# Side-chain replacements in an antibody against a DUF2849 protein

The target is a DUF2849 domain-containing protein from Alphaproteobacteria, possibly a single domain of it. The binder is an antibody Fv, numbered sequentially along each chain.

Target sequence: MNDVTEDCSEYVVTANEVLSGDTVFRAADDEWVRGIDAAAVLKCEDTGFVALGEAQKDEHANIVMGAYLVEVSREGGAIRPVHIRERIRALGPTVRADLARAAQGFSTSEVVDQ

Starting antibody: VH: QVQLQQSGAELVRPGTSVKISCKASGYTFTLYHVGWVKQRPGHGLEWIGDIYPGSGYTNYNEKFKGKATLTADTSSSTAYMQLSSLTSEDSAVYFCATEYGSDDYWGQGTTLTVSS VL: DIQMTQSSSSFSVSLGDRTTITCKASEDVYFFVAWFQQKPGNAPRLLISGASFLETGVPSRFSGSGSGKDYTLSITSLQTEDVATYYCQQYLGKSWTFGGGTKLEIK

Here is the predicted structure of the unmutated complex.
Amino acid sequence: MNDVTEDCSEYVVTANEVLSGDTVFRAADDEWVRGIDAAAVLKCEDTGFVALGEAQKDEHANIVMGAYLVEVSREGGAIRPVHIRERIRALGPTVRADLARAAQGFSTSEVVDQ
Amino acid sequence: QVQLQQSGAELVRPGTSVKISCKASGYTFTLYHVGWVKQRPGHGLEWIGDIYPGSGYTNYNEKFKGKATLTADTSSSTAYMQLSSLTSEDSAVYFCATEYGSDDYWGQGTTLTVSS
Amino acid sequence: DIQMTQSSSSFSVSLGDRTTITCKASEDVYFFVAWFQQKPGNAPRLLISGASFLETGVPSRFSGSGSGKDYTLSITSLQTEDVATYYCQQYLGKSWTFGGGTKLEIK
């Protein structure tokens, strides 16, 4: 059983960009990025909900929609969602089809610019 | 242990409303979406929508807009689905579900029968 | 909405056989496909996400594949507990949609 120490789950804020519909993640500078590895990692639920509250301002401004927290872990230094559906969402569908194929283990030779 | 416990079976008349509950335990309710699925015999599974309890934000299948209203009470860790203007087409088993950790968890289902 | 079509509503199969269930999307879904197993009286169980990634605790005799619009679920060495209805689902679009289901029965 976890106590109240800093040994708690890590999160990122994700949403969909209103103009494109693309999956985006919130970075440390309050920008929205398409690559999860550029996202701000939020330690513990309380920090996560503070960041989510800040992200909701952009939701009210119609920059993004559907902001929520995704639990993540580190795999070889990379930020990866714990749930597989969120992991797949993070890597595709994007305008960058090469990332979706690479995440599923397919060899990619050529991808149109993303 | 992660559990989603749904309210019991309902037998209701056409034209009325019903509210089905889904009580979550074993995880932080506000951090994970709760989805709702309809299943009628011969029609398979239909996604109704979901709610993120941490914000109250909802997504609906267009087919169910105006039929279903999703809410959540964070103080009781309970999601609700209200179905309005009931007809015989609404008779079904309804499931709530969440994606927690690396797995999905489902309620046991609530059977709704709309009969005059 | 993206429609998911499972062309067969049922298969009769023998224990130990390999079985393949197909699912066709009305438009490209870019591997945003899940497969669910449902036994009578139970909630569905997620087997596969991302077209090919087995969920925790799912036996390795299940596998998924496909691309574009065409996806398959394969079961090798079929066992009695695999008798169920199988649904594909796309989760690329705003609304999730399921295929109509494919019921496996033992000959």

The site has two main parts. Heavy-chain CDR-H1 and CDR-H2 cover the target's helical E45 and F49 and its strand residues Y11, Y68 and L69. CDR-H3 and the light chain meet the target from H83 to P93, a short helix with flanking loops.

All structures and outcomes here are computed, and none has been tested experimentally. Each round modifies the best design so far, called the parent.

Round 1. The replacements are heavy-chain Y52A and light-chain F32Y + A51P. In the parent, Y52 lies against target Y68 and hydrogen-bonds to the L69 backbone, F32 rests on target I88, G92 and P93, and A51 makes no lasting contact. The variant shows greatly reduced predicted binding. No reliable pose emerges. Alanine can supply neither tyrosine's ring nor its hydroxyl, but the light-chain replacements may also contribute.

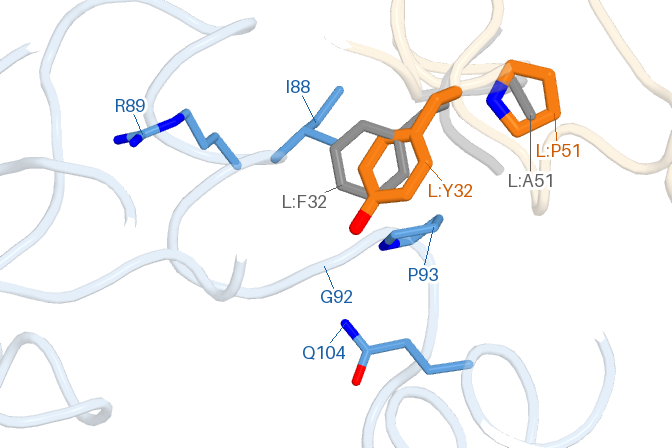
Light-chain F32Y + A51P near target I88, G92 and P93, with old side chains gray, new ones orange and target residues blue. Throughout, dashed lines are the polar contacts of just the one model drawn; the description keeps to bonds found in a majority of the models.

Round 2. Heavy-chain L31N + Y52L is combined with light-chain E55F. L31 sits among target Y11, E45, F49 and L69, Y52 meets Y68 and L69, and E55 grazes H83 and I84. Predicted affinity is far lower than the parent's, and the placement is uncertain. A polar amide in a largely hydrophobic patch and the missing tyrosine hydroxyl are both plausible causes.

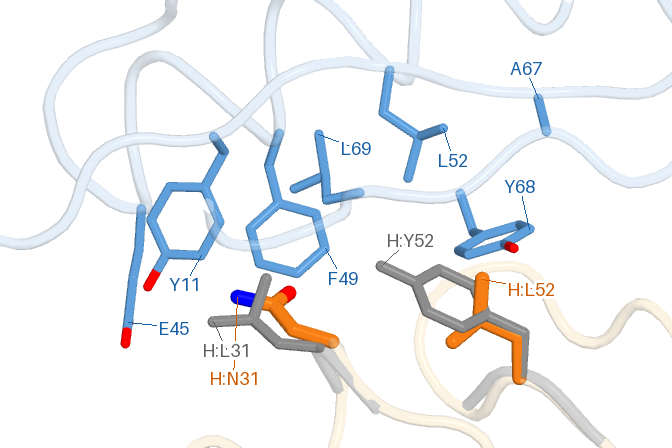
Heavy-chain L31N + Y52L, overlaid on the parent's pose beside target Y11, F49, Y68 and L69.

Round 3. Heavy-chain H33L replaces a histidine that lies against target Y68. Computed affinity turns out much lower, with no dependable binding mode. Because this replacement stands alone, it implicates position 33 directly. Branched leucine probably cannot reproduce the fit of the flat, polar imidazole.

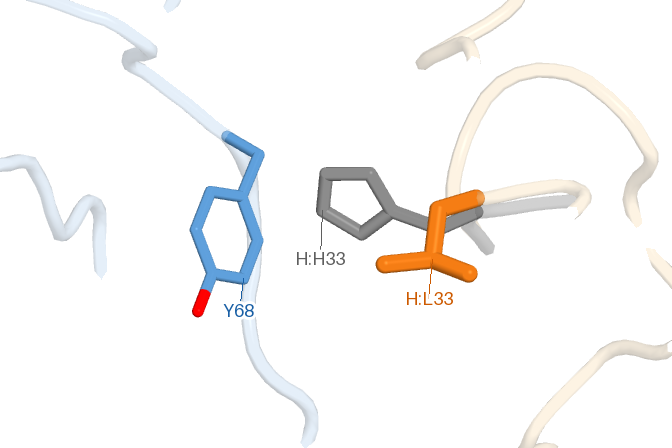
Heavy-chain H33L, overlaid on the parent's pose beside target Y68.

Round 4. Light-chain Y91F removes the hydroxyl from a CDR-L3 ring that packs against target R85. Relative to the parent, it makes the modelled interaction much stronger, and the variant becomes the parent. F91 still meets R85, while heavy-chain D103 loses its backbone hydrogen bond to target H83 and light-chain F53 leaves I88. These contacts do not explain the gain. Possibly the hydroxyl was buried without a good partner.

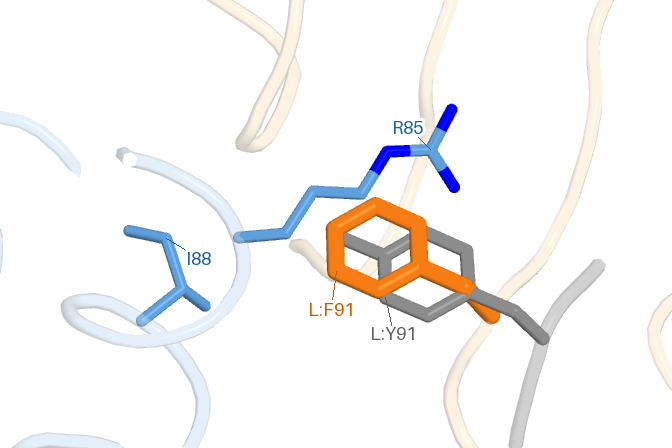
Light-chain Y91F beside target R85 and I88.

Round 5. Heavy-chain Y52E + Y57N accompanies light-chain F31W + L92S. Y52 engages target Y68 and L69, Y57 covers E59 and G66, F31 brushes F106, and L92 has no consistent partner. The variant's predicted affinity sinks far below the parent's, and its pose is unresolved. Removing both CDR-H2 rings plausibly strips away packing surface, although no replacement is isolated.

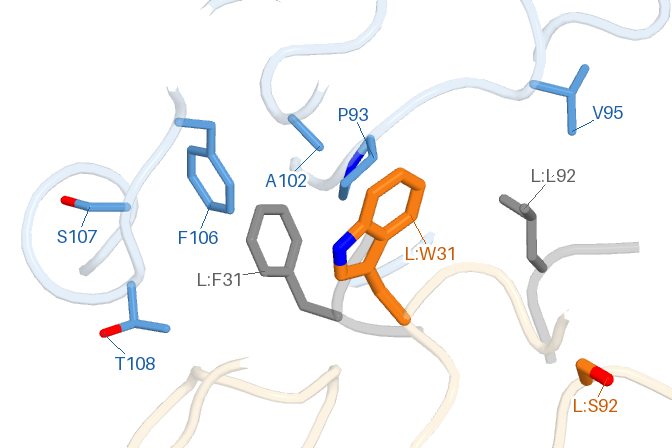
Light-chain F31W + L92S near target P93, A102 and F106.

Round 6. The changes are heavy-chain L31M + Y52R and light-chain Y30L + E55D. L31 occupies the target's Y11 and F49 patch, Y52 meets Y68 and L69, Y30 rests on P93, and E55 skims I84. The predicted outcome for binding is a steep decline. The pose shifts, with L30 moving to target R96, D55 losing contact and heavy-chain D104 pairing with R85. M31 keeps leucine's partners, whereas R52 retains Y68 but lacks the bond to the L69 backbone. That bond may help position the antibody.

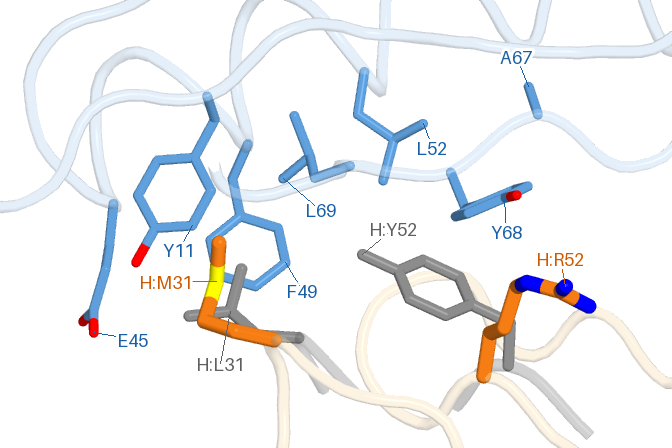
Heavy-chain L31M + Y52R near target Y11, F49, Y68 and L69.

Round 7. Light-chain F31W, now alone, enlarges a ring that only brushes target F106. The variant shows essentially unchanged predicted binding and is not kept. W31 reaches target P93, A103 and Q104, so additional contact need not bring a benefit. The result also suggests that round 5 owed its decline to the other replacements.

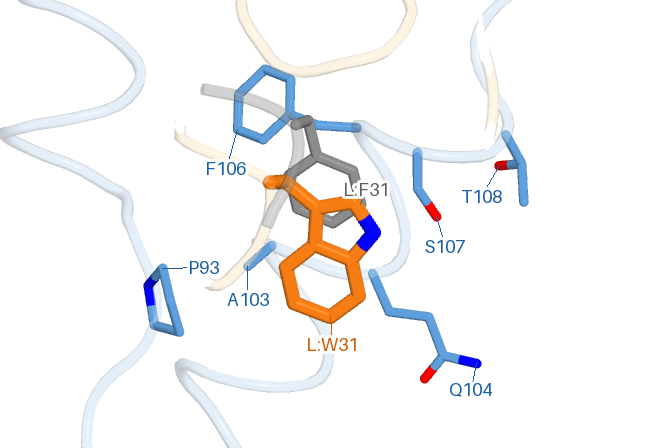
Light-chain F31W near target P93, A103, Q104 and F106.

Round 8. Light-chain F53T shrinks a CDR-L2 residue lying on target I84, T108 and V112. Computed affinity is similar to that of the parent, which stays. T53 retains only a glancing contact with I84, so the ring's packing appears dispensable.

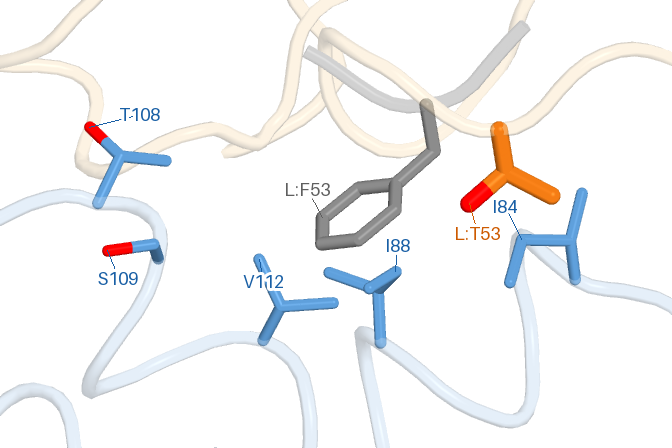
Light-chain F53T near target I84, T108 and V112.

Round 9. Heavy-chain S55T joins light-chain G93W + K94R. S55 grazes target Q56 and A67, while neither light-chain residue touches the target consistently. Predicted affinity turns out higher, and all three replacements are carried forward. T55 packs against target L52 and Q56, W93 meets G21, and R94 forms a salt bridge with E86, despite lying near the like-charged R89. Heavy-chain D104 also gains a salt bridge to target R85. Added packing and charge pairing may both help, but the credit cannot be divided.

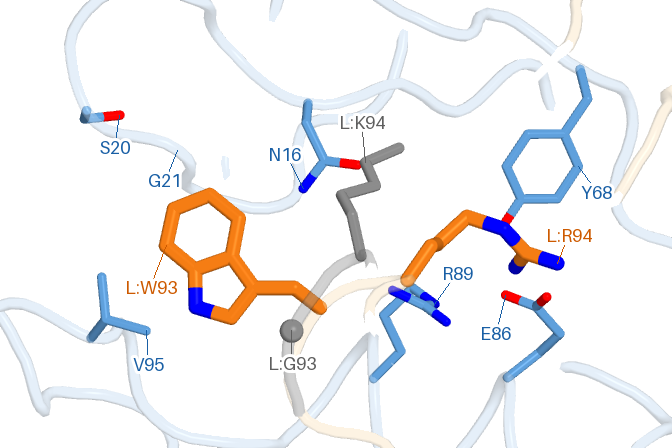
Light-chain G93W + K94R near target G21, E86 and R89.

Round 10. Light-chain F91S removes a ring that now contacts both target R85 and I88. Relative to the parent, it makes the predicted interaction weaker. S91 scarcely reaches R85, and light-chain W93 moves from target G21 to T94. Together with round 4, this suggests that position 91 benefits from a bulky, nonpolar side chain against the helix.

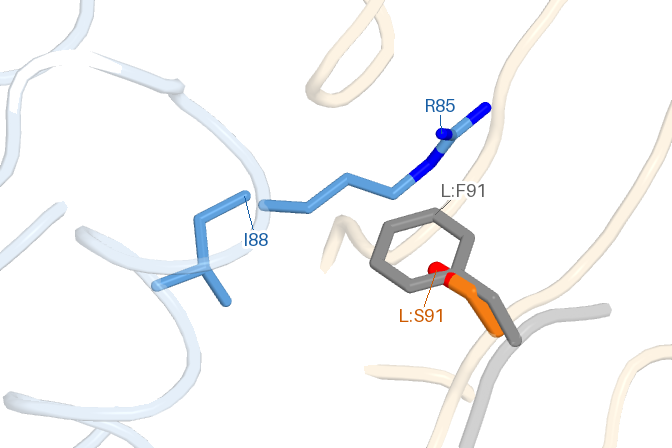
Light-chain F91S beside target R85 and I88.

Round 11. Heavy-chain L31K + Y52N + Y100F is paired with light-chain F91Y. L31 fills the target's Y11 and F49 patch, Y52 engages Y68 and L69, Y100 has no regular contact, and F91 meets R85 and I88. The variant's modelled affinity falls far below the parent's, and no pose is trustworthy. Putting charge in a hydrophobic patch, losing the ring at 52 and undoing round 4 could each contribute.

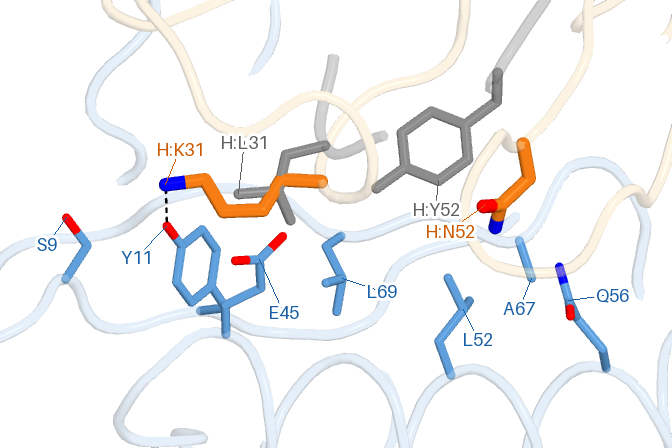
Heavy-chain L31K + Y52N near target Y11, E45 and L69.

Round 12. The changes are heavy-chain T28I + D104S and light-chain S49K. T28 hydrogen-bonds to target E45, D104 hydrogen-bonds to H83 and pairs with R85, and the framework residue S49 touches I84. The predicted outcome is a large decline in binding. I28 keeps only packing against E45, and S104 and K49 disengage. New hydrogen bonds from heavy-chain T30 to target E45, and from Y32 and the G101 backbone to H83, apparently fail to compensate. Removing an acid and adding a base near R85 is a plausible cause.

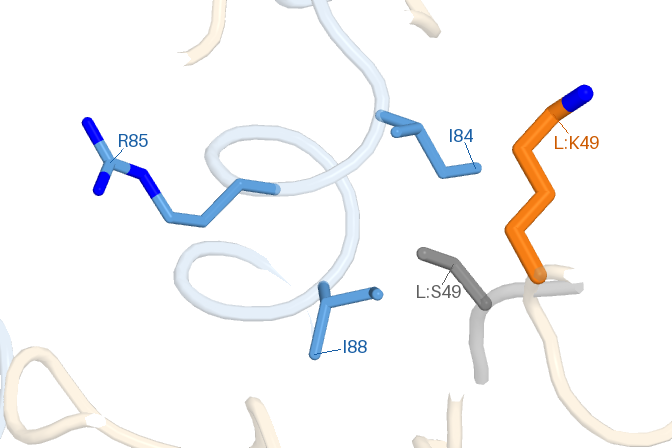
Light-chain S49K near target I84, R85 and I88.

Round 13. Light-chain F53I replaces a ring now resting on target I84. The variant shows about the same predicted binding, and the parent is retained. I53 also packs against I84. As in round 8, this position seems not to require an aromatic residue.

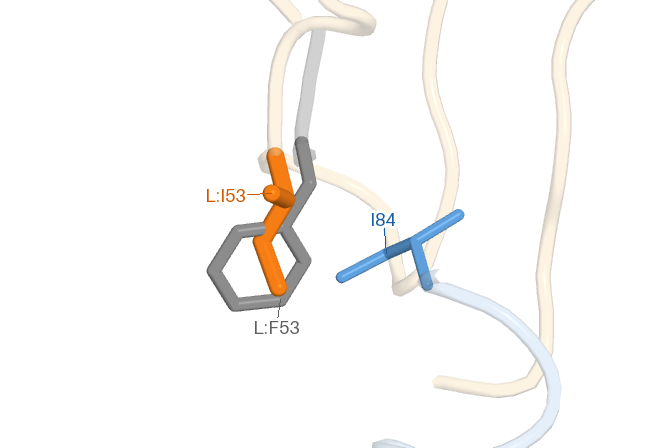
Light-chain F53I beside target I84.

Round 14. Heavy-chain D104N accompanies light-chain Y30F + F91L + R94L. D104 engages target H83 and R85, Y30 rests on P93, F91 meets R85 and I88, and R94 pairs with E86. Computed affinity is far lower than the parent's. In a shifted pose, N104 loses contact, F30 slides to target T94 and V95, L91 keeps R85 and adds a backbone hydrogen bond to it but leaves I88, and L94 merely grazes N16. The lost salt bridges may matter, though altered packing confounds that reading.

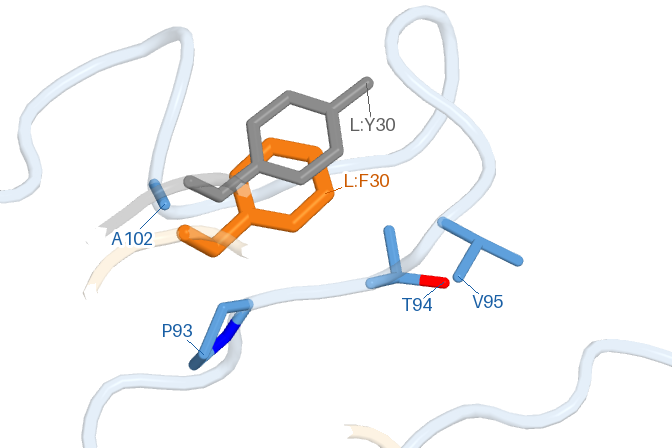
Light-chain Y30F near target P93, T94 and V95.

Round 15. Heavy-chain T30A + S102E + D104E is combined with light-chain V29I. T30 touches target F49, S102 skims V82 and H83, D104 engages H83 and R85, and V29 has no stable contact. Predicted affinity turns out higher, and this variant becomes the parent. E104 keeps the R85 salt bridge without the H83 hydrogen bond, A30, E102 and I29 behave much like their predecessors, and light-chain F31 settles on target F106. The contacts offer no clear explanation, although extra negative charge near R85 might help.

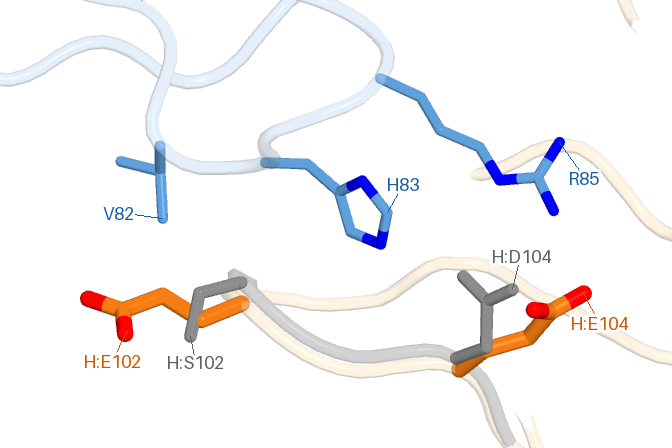
Heavy-chain D104E + S102E near target V82, H83 and R85.

Round 16. Light-chain F31I + F32K + F53W alters rings that contact, respectively, target F106, the I88 to P93 segment, and I84 with V112. The modelled interaction becomes neither appreciably stronger nor weaker, so the parent stays. I31 grazes target I88 and L91, K32 keeps I88 and R89, and W53 disengages. This surface seems tolerant, although opposing effects could cancel.

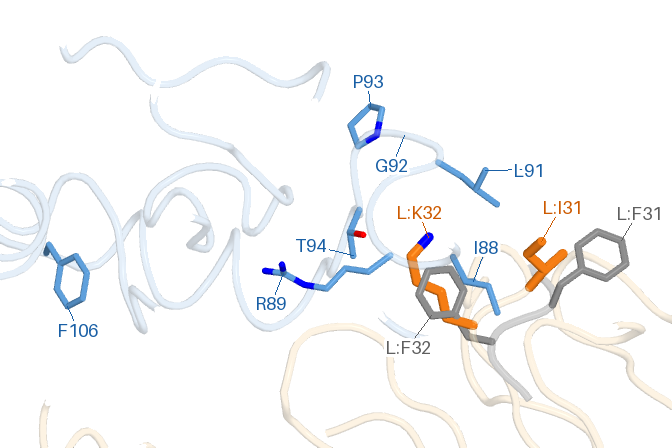
Light-chain F32K + F31I near target I88, R89, P93 and F106.

Round 17. Heavy-chain Y52H + E99R is joined by light-chain F31D. Y52 engages target Y68 and L69, E99 touches H83 and pairs with R85, and F31 lies on F106. The variant's predicted affinity drops far below the parent's, with no credible pose. R99 would likely repel R85, and histidine may be too short to replace tyrosine, but neither effect is isolated.

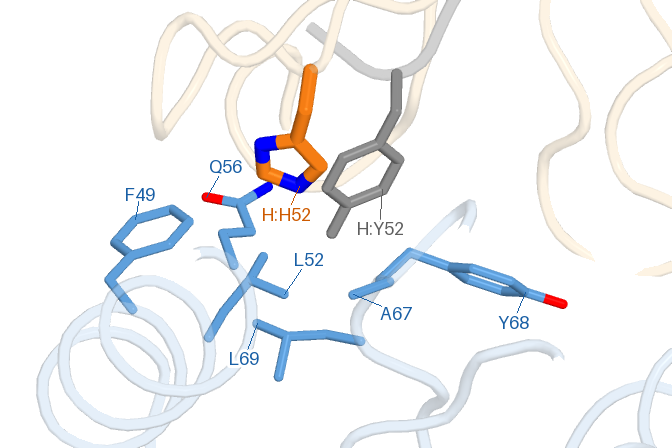
Heavy-chain Y52H near target A67, Y68 and L69.

The best design comes from round 15 and carries heavy-chain T30A + S55T + S102E + D104E and light-chain V29I + Y91F + G93W + K94R. Its interface is modelled with confidence, and its predicted binding is far better than the starting antibody's.

Final antibody: VH: QVQLQQSGAELVRPGTSVKISCKASGYTFALYHVGWVKQRPGHGLEWIGDIYPGTGYTNYNEKFKGKATLTADTSSSTAYMQLSSLTSEDSAVYFCATEYGEDEYWGQGTTLTVSS VL: DIQMTQSSSSFSVSLGDRTTITCKASEDIYFFVAWFQQKPGNAPRLLISGASFLETGVPSRFSGSGSGKDYTLSITSLQTEDVATYYCQQFLWRSWTFGGGTKLEIK

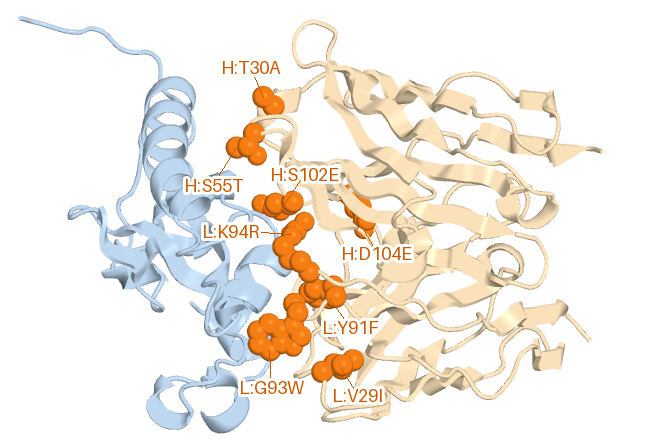
The final complex, with the target pale blue, the antibody pale orange and side chains that differ from the start as orange spheres.

Around target R85, the predictions favor a nonpolar ring and nearby acids. Light-chain F91 does better than either tyrosine or serine, while heavy-chain E99 and E104 supply salt bridges. Variants that neutralize or reverse an acid at those positions fare poorly, though always with other replacements present.

At target Y68 and L69, the predictions favor heavy-chain H33 over leucine, and Y52 with its ring and its hydrogen bond to the target backbone. Every variant lacking Y52 declines sharply, although it is never replaced alone. More tentatively, they favor hydrophobic heavy-chain L31 against target Y11 and F49, and a hydrogen-bond donor such as T28 beside E45.

Light-chain positions 31 and 53 accept varied side chains without predicted gain. The contacts of light-chain W93 and R94 are not evident in the final model, so their role remains uncertain. The changes to avoid are those that disturb the packing on Y68, take the nonpolar ring away from R85 or remove its acidic partners.